A minibinder for a calycin-like protein from Clostridiaceae

A tyrosine in a loop, with an aspartate close by, is the landmark of this site on the target, a calycin-like domain-containing protein from Clostridiaceae. Much of the remaining site consists of strands bearing hydrophobic side chains.

Target sequence: MNKKAIISVISKQKGYEDDIIEVVTPGKFYKKDGKYYVVYEETELSGMEGTTTILKVENDEFTLSRKGTINSKMSFKKNGTDHILYSTPQGSLSFSMDIIKVKVDLNDQGGNIYSNYNLNVADGQSISTELNVNVKIIEDINNSIN

Starting binder, 70 residues: GRRRLRFIFQPADGSDPKTVDIDIDKDKDTAKIRVTTSDGKSAEKEVPRKYALAFLPQIIAPILELIKQL

Backbone model:
Amino acid sequence: MNKKAIISVISKQKGYEDDIIEVVTPGKFYKKDGKYYVVYEETELSGMEGTTTILKVENDEFTLSRKGTINSKMSFKKNGTDHILYSTPQGSLSFSMDIIKVKVDLNDQGGNIYSNYNLNVADGQSISTELNVNVKIIEDINNSIN
Amino acid sequence: GRRRLRFIFQPADGSDPKTVDIDIDKDKDTAKIRVTTSDGKSAEKEVPRKYALAFLPQIIAPILELIKQL
């Protein structure tokens, strides 16, 4: 199963209810070895031209990987902690995240991926984020008519 | 409200790590990025708030511009 989709990434900060960030991009949605994959190419609008973004979804967990001019991998597991290195040719950023919740409502016709996480910083406060990724199917890529 | 996110940026050229602060204000459409060197020098600029909240890579270029000022 391999389909063209519109991928919407929506980010909302708790305590800043007016702050809704939406990034909308075309991409691909497919299933391999029982896992769902959401793949799209970054453009100059995101500042990551030359980078492929891949979400790999299994059960109630997912990873978000960027590969290309920007390299990173974020793992979203309920109650998990992850240390993120966000690499570019000019340098890298590091930070840690605590994953509060992950909810996957995804099938062969698309759906939603949700996470709530805290970004933890030195000396500091954490900020709570709700992340929603929507996969809206627009057509099948590999139809077989046999 | 207001929130501060703090990161360590490690330049690829091997220079000392920089502290990066992003201040987010509910009442503004922008967030303020501040880069601070190990000897305490700092510079700052504004970016669209949505880039900071979504951790979009667009914050990298502003960080590099601020490092050039220092």

The starting binder pairs its first strand with the target backbone at Ser92 and Ser94. Its first helix meets target Gln13, Asp19 and Ile21, near the landmark Tyr16, and its second covers target Met48 and Tyr86. All structures and changes in binding described here are computed, not measured at the bench.

1. Gln10Glu/Ala12Ser alters two binder residues whose backbones hydrogen-bond to target Ser92 and Gln90, respectively. The pair is predicted to be neutral, and the starting design remains the running best. Both bonds persist, and Ser12 adds one to the backbone of target Pro89. Main-chain pairing probably cares little about these side-chain differences.

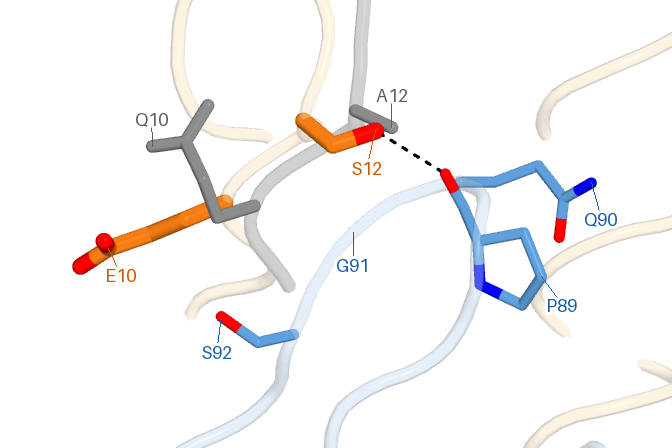
Gln10Glu/Ala12Ser beside target Pro89, Gln90 and Ser92, with old side chains gray, new ones orange and target residues blue. Here and below, any dashes link polar atoms that lie close in one sampled model; the text counts only contacts that most of the models share.

2. Leu53Thr/Ala54Ser changes the first helix, where the leucine touches target Gln13 and Asp19 and the alanine touches Ile21. The variant ranks better and becomes the running best. Thr53 hydrogen-bonds to target Asp19 and rests against Tyr16 and Ile127, while Ser54 bonds to target Gln13 and the Asp19 backbone. Small hydroxyl side chains appear to suit this polar patch, though neither change is tested alone.

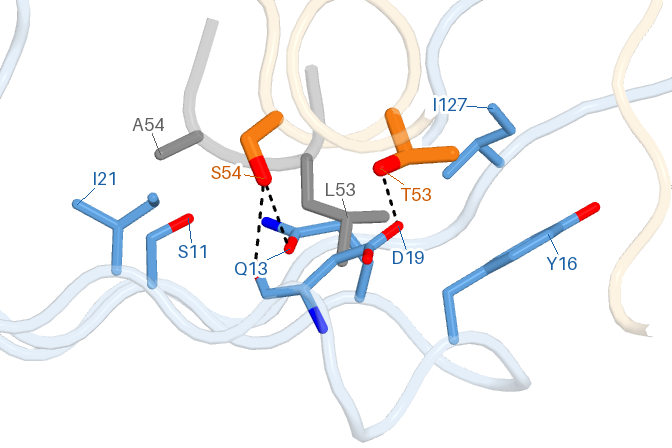
Leu53Thr/Ala54Ser among target Gln13, Tyr16, Asp19 and Ile21.

3. Arg3Leu/Arg49Tyr/Thr53Ser replaces the peripheral Arg3 and two partners of target Tyr16 and Asp19: Arg49 forms a salt bridge to the aspartate, and Thr53 a hydrogen bond. The predicted loss is large. The binder can no longer be placed reliably, so its new contacts are unknown. Removing the positive charge opposite Asp19 is one plausible cause.

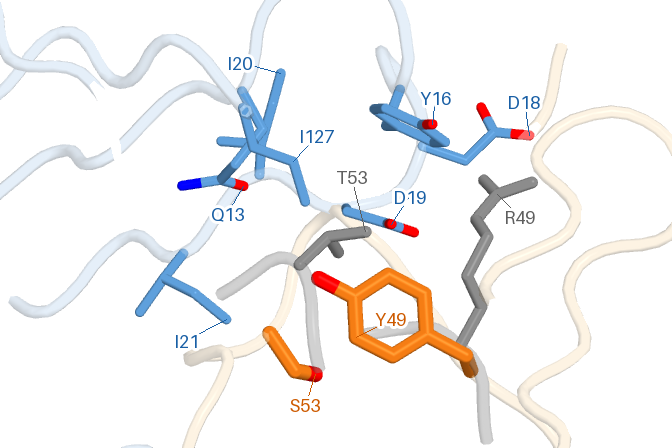
Arg49Tyr/Thr53Ser near target Tyr16 and Asp19, with the variant laid onto the earlier design's pose.

4. In Phe9Leu/Arg49Lys, the outgoing ring lies along target Gly91, Ser92 and Leu93, and the arginine engages Tyr16 and Asp19. This variant scores far below the running best. Leu9 keeps the same neighbours, and Lys49 keeps the salt bridge but leaves target Tyr16; binder Ser54 loses its hydrogen bonds. The broad, flat faces of the original side chains may matter beyond hydrophobicity and charge.

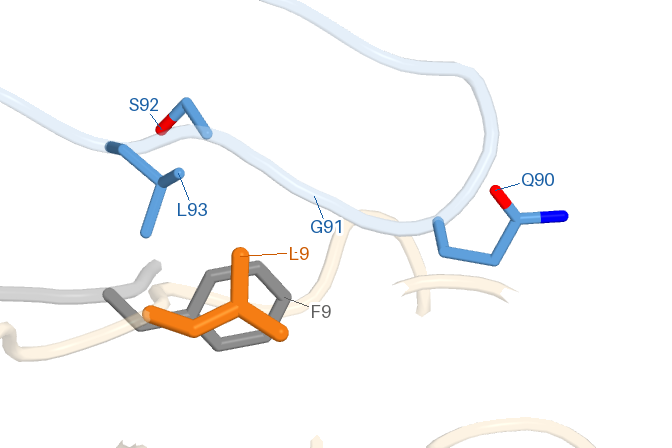
Phe9Leu against target Gln90, Gly91, Ser92 and Leu93.

5. Arg3Ile/Leu5Ile/Pro11Lys alters the first strand, where Leu5 contacts target Val121 and Ile127 and the other two only graze the surface. It underperforms in silico. Ile5 retains only target Val121, and binder Ala12 loses its backbone bond to target Gln90. The proline may have been shaping the end of the strand for that bond.

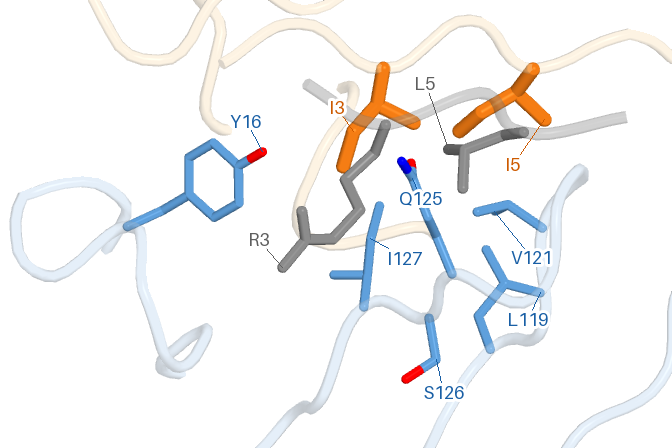
Arg3Ile/Leu5Ile near target Tyr16, Val121 and Ile127.

6. Pro11Tyr/Phe55Leu/Gln58Arg replaces the same proline, a loop phenylalanine touching target Tyr86, Phe95 and Leu119, and a glutamine beside target Gly47. The combination ranks worse. Leu55 holds only target Leu119, and Arg58 bonds to the target backbone at Leu45 and Ser46. Binder Ser54 again loses its hydrogen bonds, so the cost may lie partly in how the first helix sits.

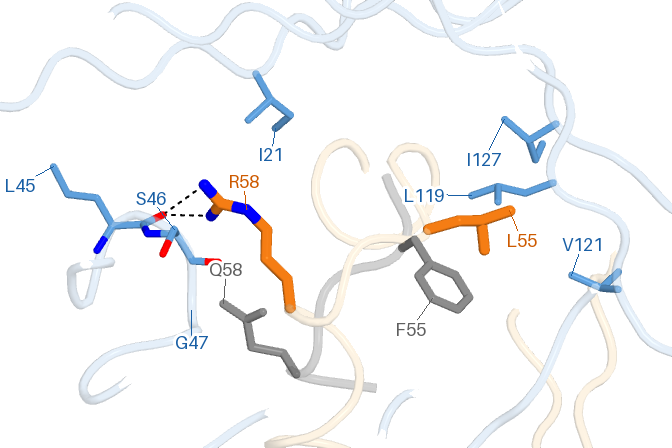
Phe55Leu/Gln58Arg with target Leu45, Ser46, Gly47 and Leu119.

7. Ile24Leu/Arg49Met/Ile60Ala involves two residues flanking target Tyr16, including the arginine paired with Asp19, and an isoleucine on target Thr88. It is predicted to be strongly deleterious. Leu24 and Met49 still reach the tyrosine, and Ala60 meets target Tyr86. However, target Asp19 loses its salt bridge and its bonds to binder Thr53 and Ser54, and now lies near binder Asp29. Uncompensated negative charge is a likely penalty.

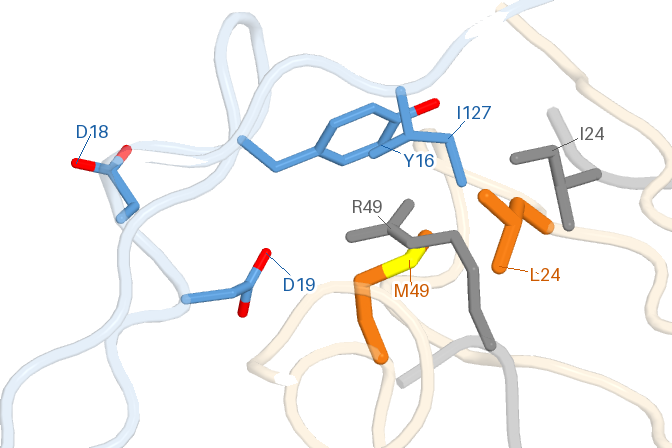
Ile24Leu/Arg49Met around target Tyr16, Asp18 and Asp19.

8. Tyr51Arg/Phe55Asp exchanges two aromatic residues for charged ones. Tyr51 has no consistent partner, whereas Phe55 sits against target Tyr86, Phe95 and Leu119. The result is a predicted gain, and both changes are carried forward. Asp55 now touches target Ser11, Arg51 skims Ile21 and Gly47, and binder Arg3 gains hydrogen bonds to target Gln13 and the Lys14 backbone. The binder seems to resettle, with new polar contacts offsetting lost hydrophobic ones.

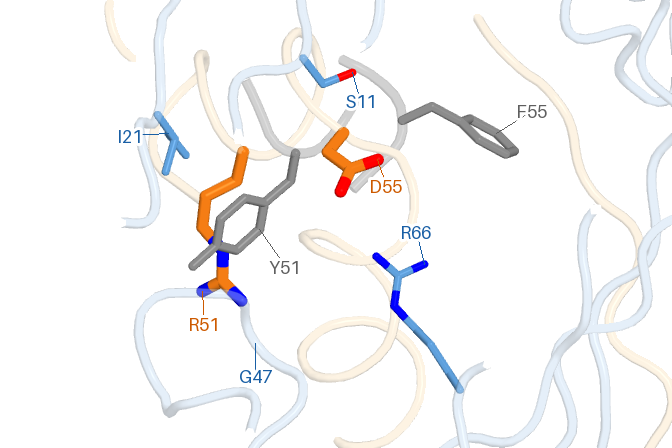
Tyr51Arg/Phe55Asp near target Ser11, Ile21, Gly47 and Arg66, with the old binder laid onto the new pose.

9. Lys50Ala/Gln58Ser shortens a lysine lying over target Asp19 and Ile21 and a glutamine touching target Ile21 and Ser46. The variant scores below the running best. Ala50 keeps both neighbours, but Ser58 makes only glancing contact with target Ser46 and Gly47, and binder Ser54 leaves Ile21. Thinner coverage of that target isoleucine may explain the decline.

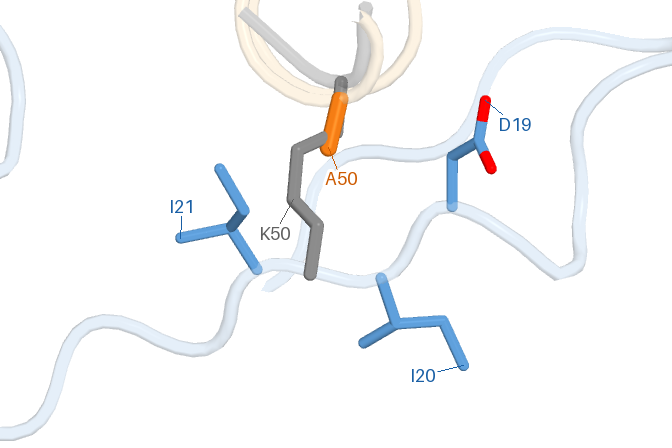
Lys50Ala beside target Asp19, Ile20 and Ile21.

10. Phe7Ile/Ala52Asn changes a strand residue resting on target Val121 and a helix residue just within reach of target Gln13. A large predicted loss follows. Ile7 contacts target Leu93 and Phe95, and Asn52 brushes Ser11. Binder Arg3 loses its bond to target Gln13, and binder Lys50 leaves Asp19 and Ile21. Either the β-branched isoleucine or the larger asparagine could be disturbing the fit.

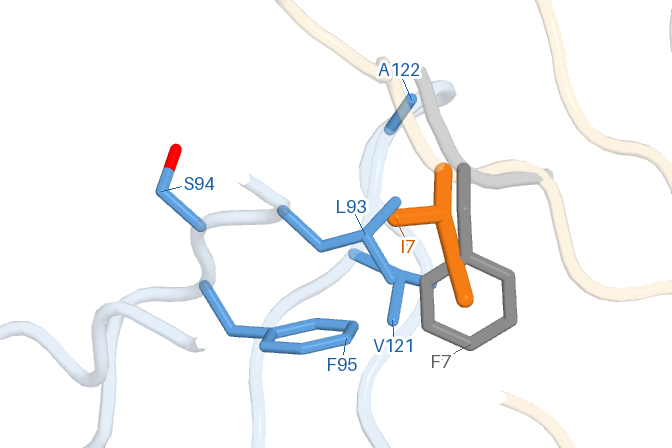
Phe7Ile among target Leu93, Phe95 and Val121.

11. Phe7His/Phe9Leu/Leu56Ala alters three hydrophobic contacts: Phe7 with target Val121, Phe9 with target Gln90 through Leu93, and Leu56 with target Tyr86 and Phe95. It ranks far worse, and the modelled complex is too uncertain to interpret. Withdrawing so much nonpolar surface at once probably undermines the interface, the binder's own core, or both.

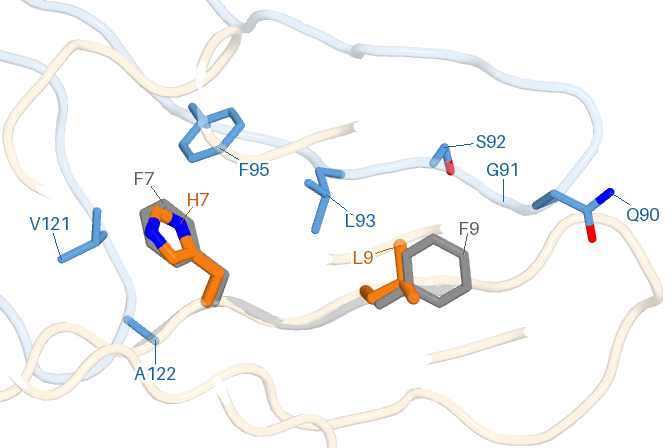
Phe7His/Phe9Leu with target Gln90, Leu93, Phe95 and Val121.

12. Ala12Gln/Ala52Gly replaces one alanine that pairs with the backbone of target Gln90 and another that lightly meets target Gln13. The variant underperforms heavily in silico. Gln12 keeps the bond and adds contact with target Pro89, while Gly52 lies loosely along target Asp19 through Glu22. Binder Lys26 and Arg49 lose contacts with target Gly15 and Tyr16, respectively. Glycine may loosen the first helix, although its effect is not isolated.

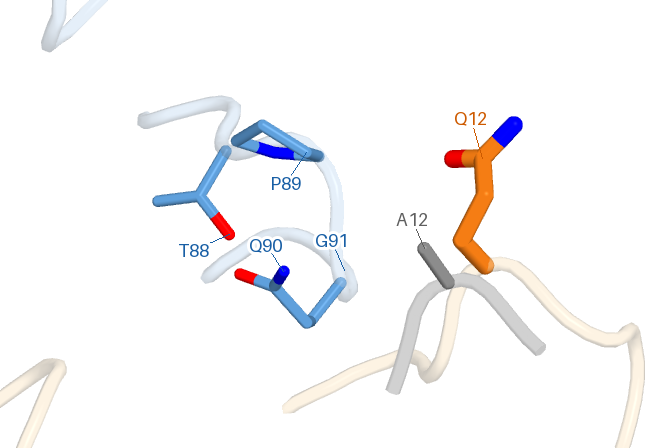
Ala12Gln beside target Thr88, Pro89 and Gln90.

13. Pro57Ala/Ala61Pro moves a proline along the second helix, from a position on target Met48 and Tyr86 to one at the fringe of Gly47. The ranking is essentially unchanged, and the running best stands. Ala57 keeps both partners, and Pro61 meets target Gly47, Met48 and Ile70. Either small side chain seems acceptable at these positions.

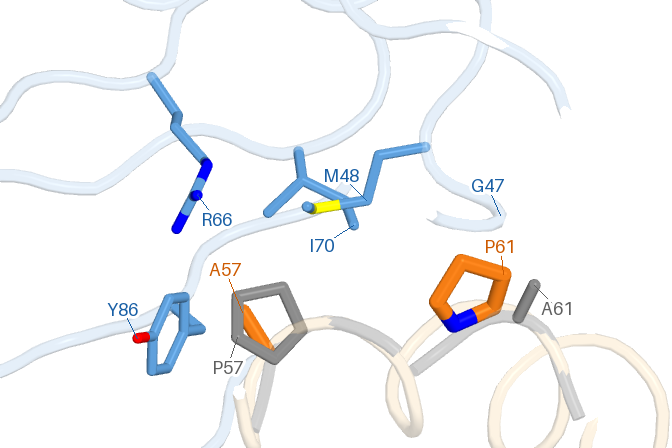
Pro57Ala/Ala61Pro near target Gly47, Met48, Ile70 and Tyr86.

14. Ser54Tyr/Leu64Met changes a serine that contacts target Ser11 and Ile21 and a leucine lying against target Thr88 and Gln90. It scores far below the running best. Tyr54 has the same neighbours as the serine, Met64 keeps only target Gln90, and binder Thr53 loses its bond to target Asp19. The bulky ring plausibly displaces the first helix.

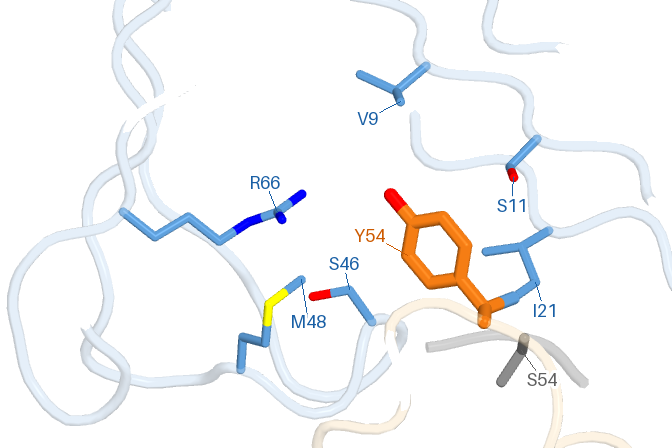
Ser54Tyr among target Ser11, Ile21, Met48 and Arg66, with the old binder laid onto the new pose.

15. Phe7Leu/Gln10Glu/Ala61Pro revisits the ring on target Val121, the glutamine paired with target Ser92 and the alanine near target Gly47. The variant outperforms the running best in silico and replaces it. Leu7 spans target Leu93, Phe95 and Val121, Glu10 preserves the backbone bond, and Pro61 stays peripheral. The latter two changes also occur in neutral variants, which hints at a better fit for leucine without proving it.

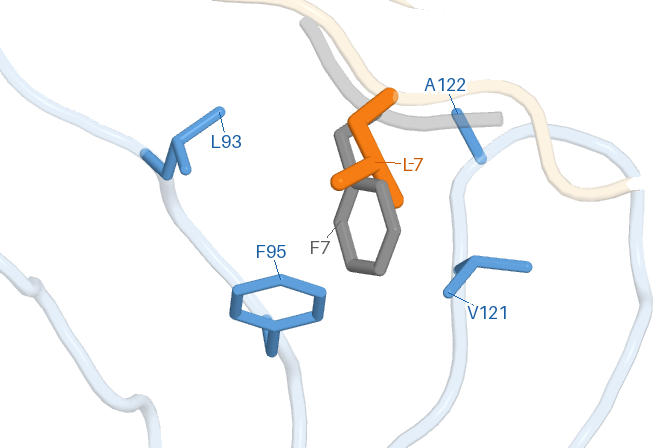
Phe7Leu among target Leu93, Phe95, Val121 and Ala122.

16. Glu10Arg/Lys26Arg alters the partner of target Ser92 and a loop lysine that bonds to the target backbone at Gly15 and leans on Tyr16. The pair is predicted to be strongly deleterious. Arg10 keeps its backbone bond, and Arg26 trades the Gly15 bond for salt bridges to target Asp18 and Asp19. Binder Arg4 and Arg6 lose their bonds to target Gln125 and Asp123, suggesting a shift of the strand that the new charge pairs do not repay.

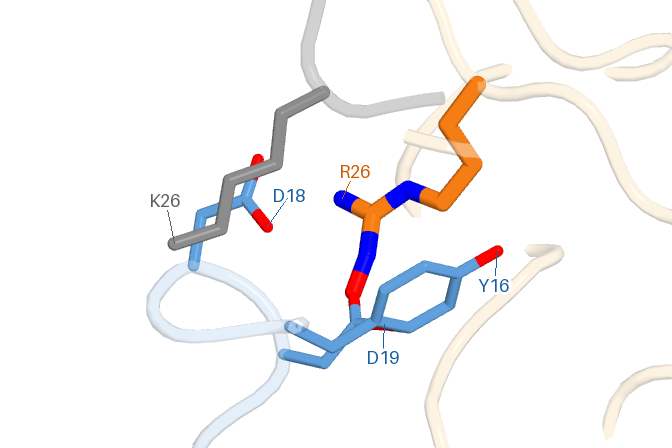
Lys26Arg near target Tyr16, Asp18 and Asp19, with the old binder laid onto the new pose.

The best design overall is variant 15, which carries Phe7Leu/Gln10Glu/Tyr51Arg/Leu53Thr/Ala54Ser/Phe55Asp/Ala61Pro. It ranks far better than the start, and its interface is predicted with confidence.

Final binder: GRRRLRLIFEPADGSDPKTVDIDIDKDKDTAKIRVTTSDGKSAEKEVPRKRATSDLPQIIPPILELIKQL

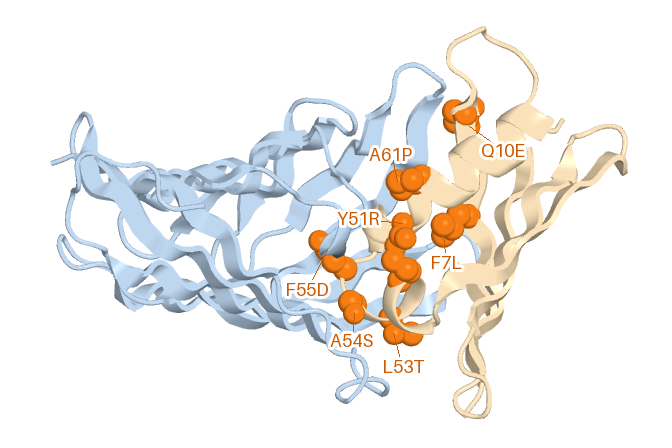
The final complex, with the target pale blue, the binder pale orange and side chains that differ from the start as orange spheres.

The predictions favor a binder that combines strand pairing, a hydrophobic centre and a polar grip on the tyrosine loop. Binder positions 10 and 12 pair with target Ser92 and Gln90 through the backbone and accept modest side-chain changes. Beside them, phenylalanine at 9 and leucines at 5, 7 and 56 cover target Leu93, Phe95, Leu119, Val121 and Ile127. Binder Pro57, Ile60 and Leu64 extend this surface over target Met48, Tyr86 and Thr88.

Around target Gln13, Tyr16 and Asp19, the favored binder residues are arginine at 3 and 49, lysine at 26, and small hydroxyl side chains at 53 and 54. Position 55 need not be hydrophobic, as its aspartate forms a salt bridge with target Arg66 in the final model.

The predictions argue against replacing binder Arg49, even with lysine, shrinking Phe9, putting a bulky ring at 54, or exchanging Ala52 for glycine or asparagine. Each of these appears only alongside other changes, so the individual preferences remain inferences.